# Fitting an antibody to an acidic patch on a RidA protein

The surface this antibody covers, on a bacterial RidA family protein, centers on a helix where acidic side chains sit among methionines and a tryptophan. Neighboring loops and the start of another helix form its rim.

Target sequence: MRTVQPSEQPQPKGHYSPGVEHNGLIYVSGQLPMSLDSREPFTGDIGGQTELALRNVEAVLRAAGSGLDHVLQMTIYVSDMEMWDAVNKKYAEVMGEHRPARAIVPVKDLHFGTKIEIHAIAALKS

Starting antibody Fv: VH: QVQLQQSGPRLVRPSQTLSLTCAISGDSVSDTSFVWSWIRQSPSRGLEWLGRTYLTDHVYNDYAVSVKSRITVNPDTSRNQFTLQLNSVTPEDTALYYCARRKAPASDGESLFDYWGQGTLVTVSS VL: QSALTQPASVSGSPGQSITISCTGTSSDIGGTNSISWYQQHPDKAPKVLLYEVSKRPSGVSSRFSGSKSGNTASLTISGLQAEDQADYHCSSRPSSSNFVFGGGTKLTVL

This is the structural model for those sequences.
């Protein structure tokens, strides 16, 4: 079992790792739409938040030597289910032909005033 | 051109169920970009939002706390309409009832009721 | 629900500007930009004039403008015309499941 940390990003302040690898699986902590370089939250439109949250998942996967095309399960938390269509459209743009197991689940307030958080489980590249 | 056409009885006896229908033309009740609502208007309370229905992968409903125990809003995709049922009515439920469309959250229009039905004045009286 | 407070009536002469206020709490007005205004002529359904405080839908005259300061949102109608005689309602969405409306303001054009 090893922790996964994108080398260009600071360690999280909370008591968690960005990712954990064990037995060929990568467990990616919930990713908020934080800027990839400045780590400031993006609180703009839901399409942009969706893309950025997915790119944060991708950054953790790349640090483990994998990518979005190896995601097995995606859990998407939204602050309002009315956003389902906008989230689904942007998700499809980013994921392309890859269709992992997925759930979109409504929750109450997310951190930093963001509208989406994405949790993922992926496989290592062989 | 989008139009919302209401129908239903104008007189309902106390303790009975108020039932109204909103027929949609120029759009689809199953369009995931929109949220379908019931709003009522009375001299004593002004405009009052009652509830909403919208379709994504499932049918979702939310209701105002003041009526949550008595209200049901259902889509009917085969007839391209949605309905209001309000149980156990009292004279306090006498009002002008409107159906209305609102955009689901995307880039703008989040609180915008852009199309309204013509209104149905419902009197609750013995 | 929180009530939004509007004056019961306002009046003005043709060509003048008038302002209608909508006051609420920090949660209902001050802390949100999800604020809309609706115009309602007698025996007609409300029509949207403004959303997100100051944005106008296509087809709404630039004579209608909106602003927010503190816990008060305002609708301003410039160049008042006879057809502006109507009821005006403010609304906000303080939570994802809930909408609140003001009591409405009757505008009389003298």
């Amino acid at each position: 079992m090893r922790t996964v940390q994108p080398s260009e990003q600071p360690q999280p302040k909370g008591h968690y790792s960005p990712g954990v690898e064990h037995n060929g699986l990568i467990y990616v902590s919930g990713q908020l739409p934080m800027s990839l370089d400045s780590r400031e939250p993006f609180t703009g439109d839901i399409g942009g938040q969706t893309e950025l949250a997915l790119r944060n998942v991708e950054a953790v996967l790349r640090a483990a030597g994998s990518g979005l095309d190896h995601v097995l399960q995606m859990t998407i938390y939204v602050s309002d289910m009315e956003m389902w269509d906008a989230v689904n459209k942007k998700y499809a743009e980013v994921m392309g032909e890859h269709r992992p197991a997925r759930a979109i689940v409504p929750v109450k307030d997310l951190h930093f005033g963001t509208k989406i958080e994405i949790h993922a489980i992926a496989a290592l590249k062989s | 051109q989008v139009q919302l056409q209401q129908s239903g009885p104008r007189l309902v006896r106390p303790s009975q169920t108020l039932s109204l229908t909103c027929a949609i033309s120029g759009d689809s009740v199953s369009d995931t970009s929109f949220v379908w609502s019931w709003i009522r208007q009375s001299p004593s309370r002004g405009l009052e939002w009652l509830g909403r229905t919208y379709l994504t992968d499932h049918v979702y409903n939310d209701y105002a706390v003041s009526v949550k125990s008595r209200i049901t809003v259902n889509p009917d995709t085969s007839r391209n309409q949605f309905t209001l049922q309000l149980n156990s009515v009292t004279p306090e439920d006498t009002a002008l009832y409107y159906c209305a469309r609102r955009k689901a959250p995307a880039s703008d229009g989040e609180s915008l009721f852009d199309y309204w039905g013509q209104g149905t004045l419902v009197t609750v009286s013995s | 629900q929180s009530a939004l407070t509007q004056p019961a009536s306002v009046s003005g002469s043709p060509g003048q500007s008038i302002t209608i206020s909508c006051t609420g709490t920090s949660s209902d007005i001050g802390g949100t930009n999800s604020i809309s205004w609706y115009q309602q002529h007698p025996d007609k359904a409300p029509k949207v004039l403004l959303y997100e405080v100051s944005k106008r839908p296509s087809g709404v005259s630039s004579r209608f403008s909106g602003s927010k300061s503190g816990n008060t949102a305002s609708l301003t109608i410039s160049g008042l015309q006879a057809e502006d005689q109507a009821d005006y309602h403010c609304s906000s969405r303080p939570s994802s499941s809930n909408f609140v409306f003001g009591g409405g303001t009757k505008l009389t054009v003298l």

All structures and effects on binding here come from computer prediction, and none is measured. Numbering runs sequentially along each chain and follows no antibody scheme. Binder residues carry VH or VL, while residues without a prefix belong to the target.

At the start, target E82 forms salt bridges with VH R52, VH R102 and VL R93, the last of which also pairs with D80. CDR-H2 lies across M81 and W84, and CDR-H1 reaches D85. Each round edits the best design so far, called the parent.

## The CDR-H3 loop and the CDR-H2 face

What does VH A106D do at a CDR-H3 alanine that only grazes I46? Predicted affinity is lower, and the parent stays. The variant cannot be placed reliably on the target, but a charged group may be a poor neighbor for the nonpolar isoleucine.

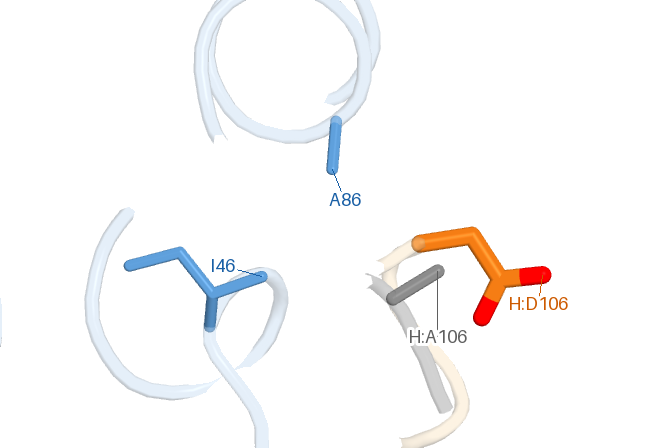
VH A106D is shown near target I46 and A86, with the old side chain in gray, the new one in orange and target residues in blue. The close-ups each come from a single predicted structure, whose polar contacts are dashed; only those that persist from model to model count as bonds in the text.

In CDR-H2, VH Y54 rests against M81 and E82, and VH T56 against W84. How does VH Y54H/T56W fare? The calculation strongly disfavors it and yields no dependable binding geometry. Histidine may cover the helix less well, or tryptophan may crowd W84, but the pair cannot separate these effects.

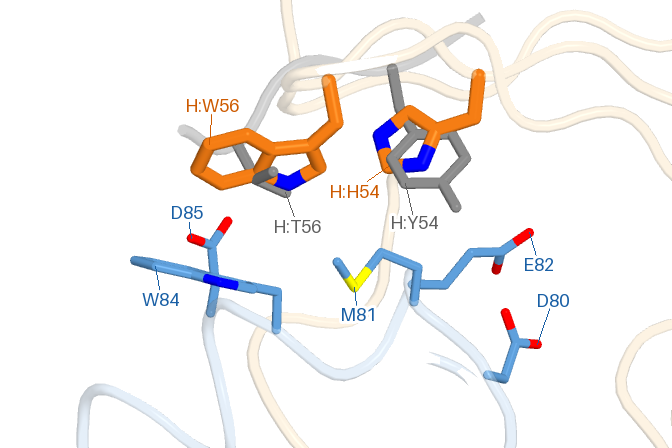
VH Y54H/T56W is shown with target D80, M81, E82, W84 and D85.

Back in CDR-H3, VH D108 makes no lasting contact with the target. What happens with VH D108P? The predicted effect is large and positive, and this variant becomes the parent. The proline nestles against G44, I46 and K115. Elsewhere, VH A106 gains a backbone-to-backbone hydrogen bond with I46, VH T32 meets W84, and VL S96 trades its packing against D80 for a hydrogen bond. Proline restricts the backbone, so it probably holds the loop in a shape that fits the rim while adding nonpolar surface.

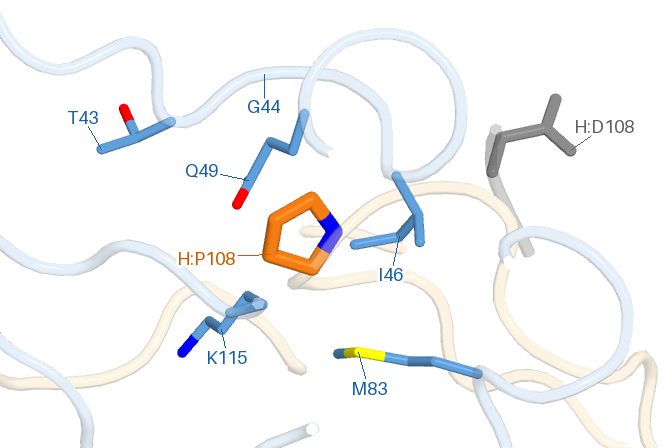
VH D108P is shown near target G44, I46 and K115, with the old binder laid onto the new pose.

What about VH R102N, which replaces the CDR-H3 arginine paired with E82? Predicted binding is much weaker, with no trustworthy model of the complex, and the edit is dropped. Asparagine is short and neutral, so it likely lacks both the reach and the charge that this glutamate calls for.

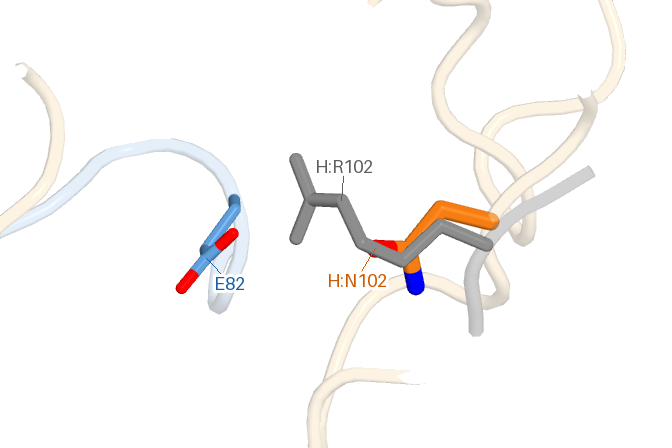
VH R102N is shown beside target E82.

## Around M81 and the rim at I46

The ring of VH Y60, in CDR-H2, lies against M81. How does VH Y60K compare? Predicted affinity is higher, so the lysine is carried forward. It only brushes M81, while VL S96 regains its packing against D80. A positive charge may suit this acidic surface, though no new salt bridge appears and the contacts do not fully explain the gain.

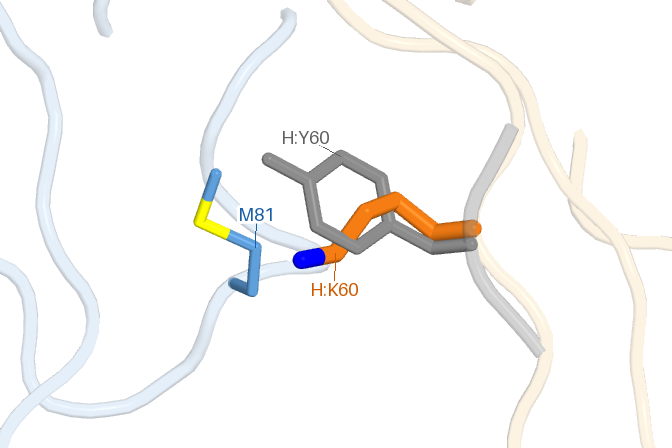
VH Y60K is shown beside target M81.

What does VH P108L do where the CDR-H3 proline meets G44, I46 and K115? The predicted effect is strongly negative, and proline stays. Leucine keeps only the K115 contact, and the hydrogen bond from VL S96 to D80 disappears. Nonpolar character alone seems insufficient here, which points to proline's compact ring and constrained backbone.

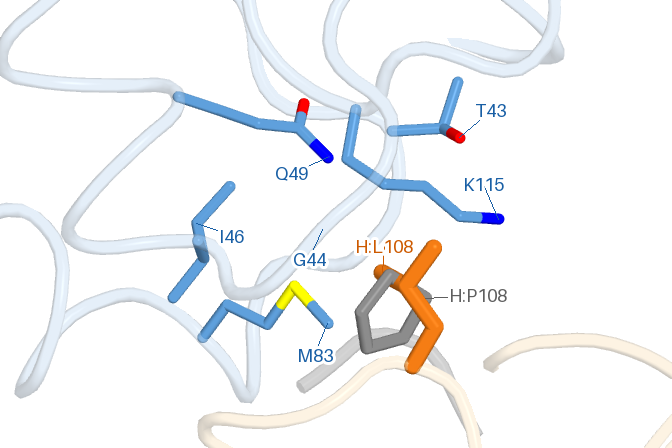
VH P108L is shown near target G44, I46, M83 and K115.

VH Y54L/P108D replaces the tyrosine over M81 and E82 and returns aspartate to the site facing G44, I46 and K115. Where does that leave the design? Predicted affinity is far lower, and no convincing pose emerges. Losing proline is a likely contributor, given the earlier comparison with aspartate, but the leucine's share is unknown.

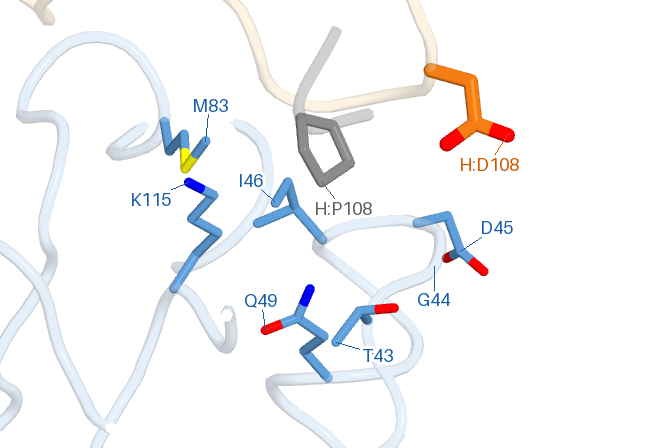
VH P108D is shown near target G44, I46 and K115, with the variant laid onto the parent's pose.

In the same CDR-H3 loop, VH P105 presses against E82 and VH S107 skims D45 and I46. What comes of VH P105Y/S107L? The pair is heavily disfavored by the calculation, and its placement is too uncertain to read contacts from. The larger side chains may not fit, or the loop may lose its shape without this proline.

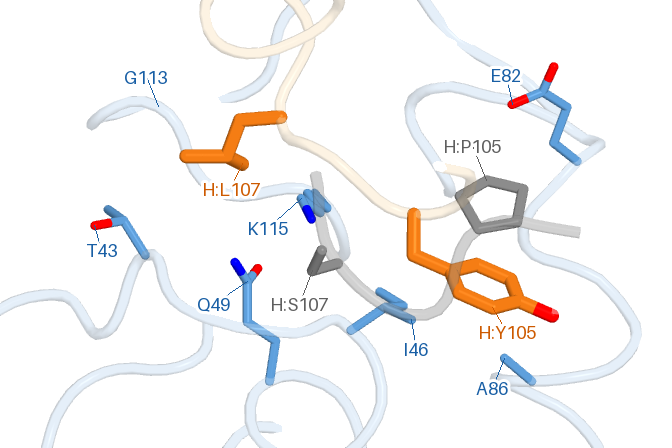
VH P105Y/S107L is shown with target residues including I46, E82 and A86.

## Along the helix from M81 to K89

VH S33 in CDR-H1 hydrogen-bonds to K89, and VH D57 in CDR-H2 sits against W84. How does VH S33N/D57W turn out? Predicted binding is far weaker, so the parent is kept. The asparagine makes only glancing contact with D85 and K89, while the tryptophan still meets W84. VH P105 and VH P108 pick up M83, but packing is lost between VH T32 and W84, VH R52 and E82, and VH Y54 and M81. The antibody appears to shift on the helix, and either edit could be responsible.

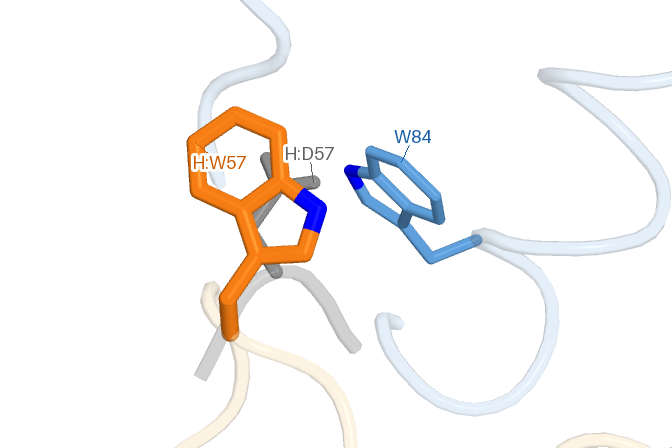
VH D57W is shown beside target W84, with the old binder laid onto the new pose.

What if VH Y54F removes just the hydroxyl from the ring covering M81 and E82? The predicted effect is negative, and tyrosine remains. Phenylalanine touches the same residues, although VL S96 loses its hydrogen bond to D80. The hydroxyl may help in this polar setting, but the local contacts do not show how.

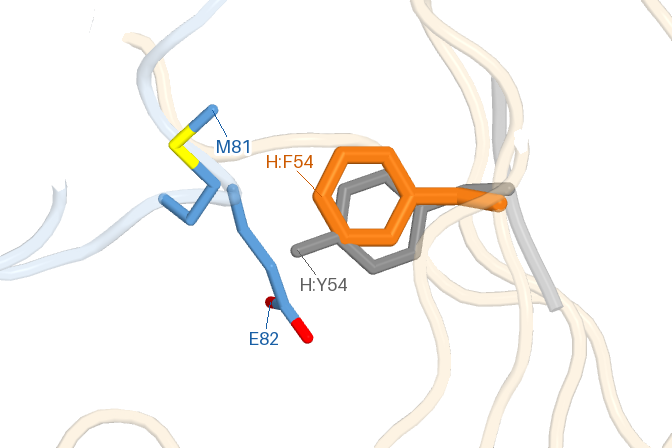
VH Y54F is shown with target M81 and E82.

VH R52Q/P108I changes both the CDR-H2 arginine paired with E82 and the proline against G44, I46 and K115. What does the calculation make of it? The variant is disfavored. Glutamine offers E82 a hydrogen bond in place of the salt bridge, and isoleucine retains only K115. The acidic VH D62 now lies close to E82, and the VL S96 hydrogen bond to D80 is gone. Poorer charge balance and a looser fit at the rim could both contribute.

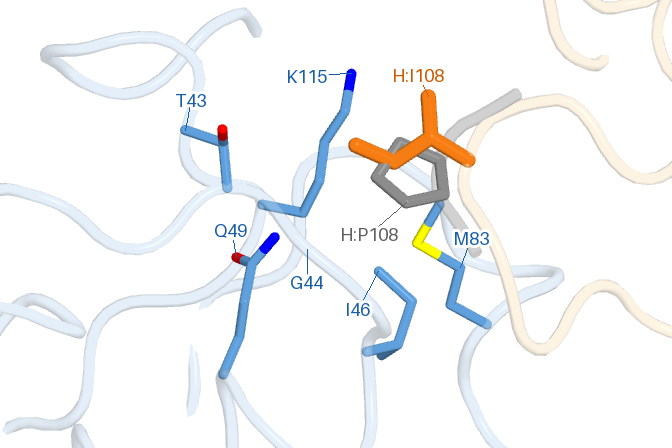
VH P108I is shown near target G44, I46 and K115.

And VH R52Y alone, at that same partner of E82? Predicted affinity is lower, so arginine stays. Tyrosine lies against E82 and hydrogen-bonds to it, but VH V35 loses its packing with E82, VH Y54 with M81, and VH D57 with W84. A neutral hydrogen bond seems an incomplete substitute for the salt bridge, and the ring may also displace its neighbors.

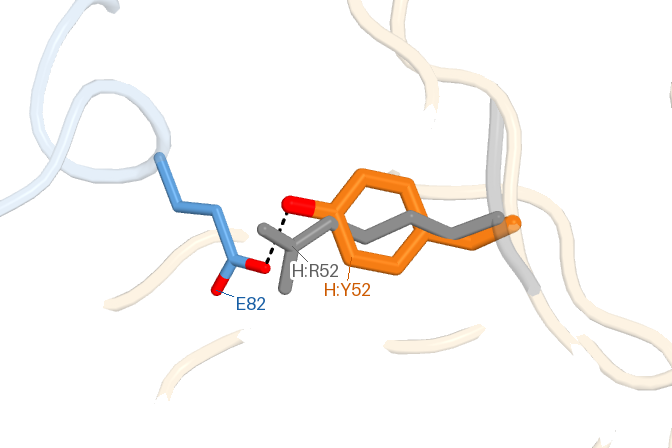
VH R52Y is shown beside target E82.

## CDR-L3 at D80

VL R93 forms salt bridges with both D80 and E82. What follows from VL R93S? Predicted binding is much weaker, and the complex has no reliable arrangement. A small, uncharged serine presumably can neither span these acids nor offset their charge.

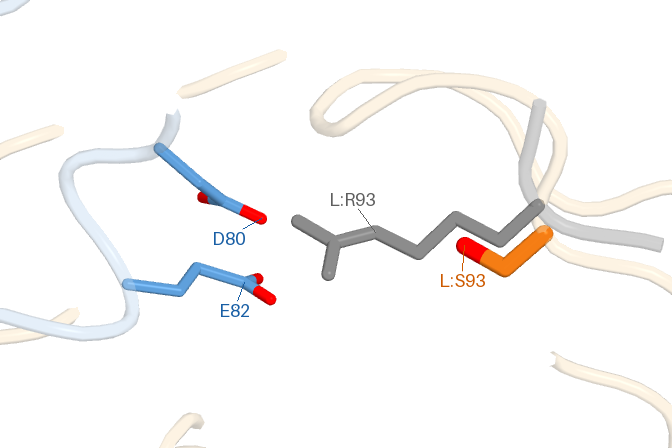
VL R93S is shown with target D80 and E82.

Nearby, VL S96 tucks against D80 and hydrogen-bonds to it. How does VL S96I do? This round has a large negative predicted effect and leaves the pose unresolved, so the light chain stays unchanged. Isoleucine has no hydroxyl, and its branched hydrocarbon probably fits poorly beside a carboxylate.

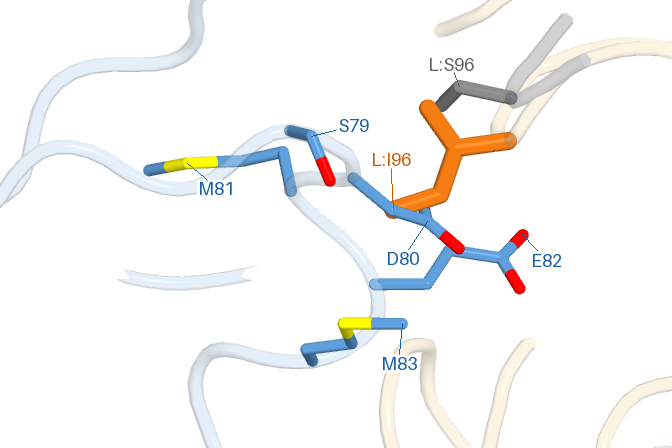
VL S96I is shown near target S79, D80 and M81, with the variant laid onto the parent's pose.

## Within CDR-H1 and CDR-H2

Neither VH F34 in CDR-H1 nor VH L55 in CDR-H2 touches the target consistently. What does VH F34L/L55Y do? It is favored by the calculation and becomes the parent. The new side chains make no persistent target contact either, so direct contacts do not explain the result. They may adjust neighbors such as VH V35 and VH Y54, but neither edit can be credited alone.

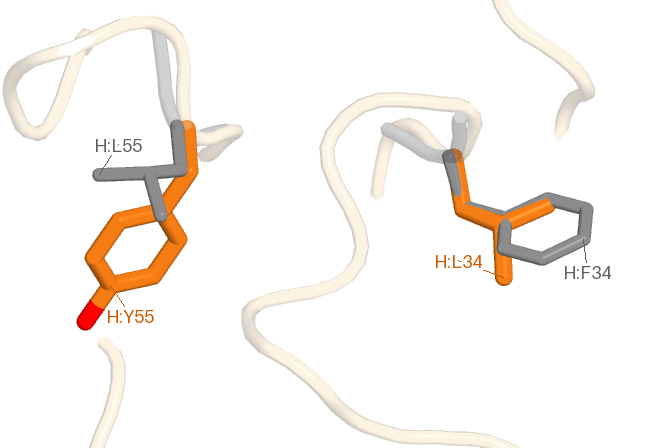
VH F34L/L55Y is shown, with no target residue close enough to be drawn.

## The interface as a whole

The best design carries VH F34L/L55Y/Y60K/D108P. Its interface is modelled with confidence, and its predicted affinity is far higher than that of the start.

Final sequence: VH: QVQLQQSGPRLVRPSQTLSLTCAISGDSVSDTSLVWSWIRQSPSRGLEWLGRTYYTDHVKNDYAVSVKSRITVNPDTSRNQFTLQLNSVTPEDTALYYCARRKAPASPGESLFDYWGQGTLVTVSS VL: QSALTQPASVSGSPGQSITISCTGTSSDIGGTNSISWYQQHPDKAPKVLLYEVSKRPSGVSSRFSGSKSGNTASLTISGLQAEDQADYHCSSRPSSSNFVFGGGTKLTVL

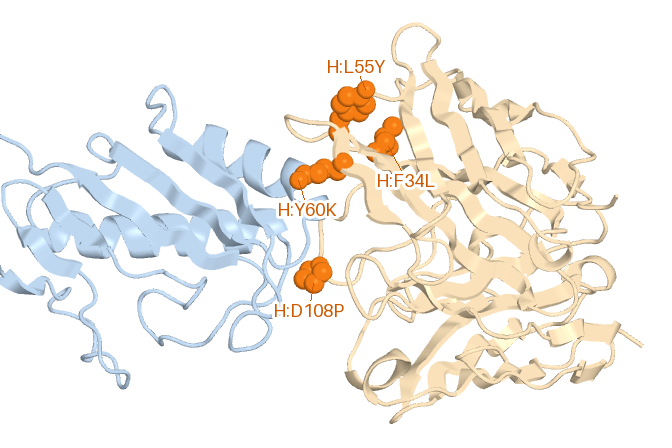
The whole final complex is shown with the target in pale blue, the binder in pale orange and side chains that differ from the start as orange spheres.

The predictions favor long, positive side chains around target E82 and D80, namely arginines at VH 52, VH 102 and VL 93, with a small hydrogen-bonding serine at VL 96. Over M81, they prefer tyrosine at VH 54 and lysine at VH 60, which lies against that methionine in the final model. At the rim, they favor proline at VH 108, fitted against G44, I46 and K115, with VH A106 bonded to the backbone of I46. Away from direct contact, VH L34 and VH Y55 are favored as a pair.

The calculations argue against neutralizing those arginines, placing an acid at VH 106 or VH 108, or putting a larger hydrophobic residue at VH 108 or VL 96. Bulky replacements at VH 56, VH 57, VH 105 and VH 107 also look risky, although each appears only alongside another edit.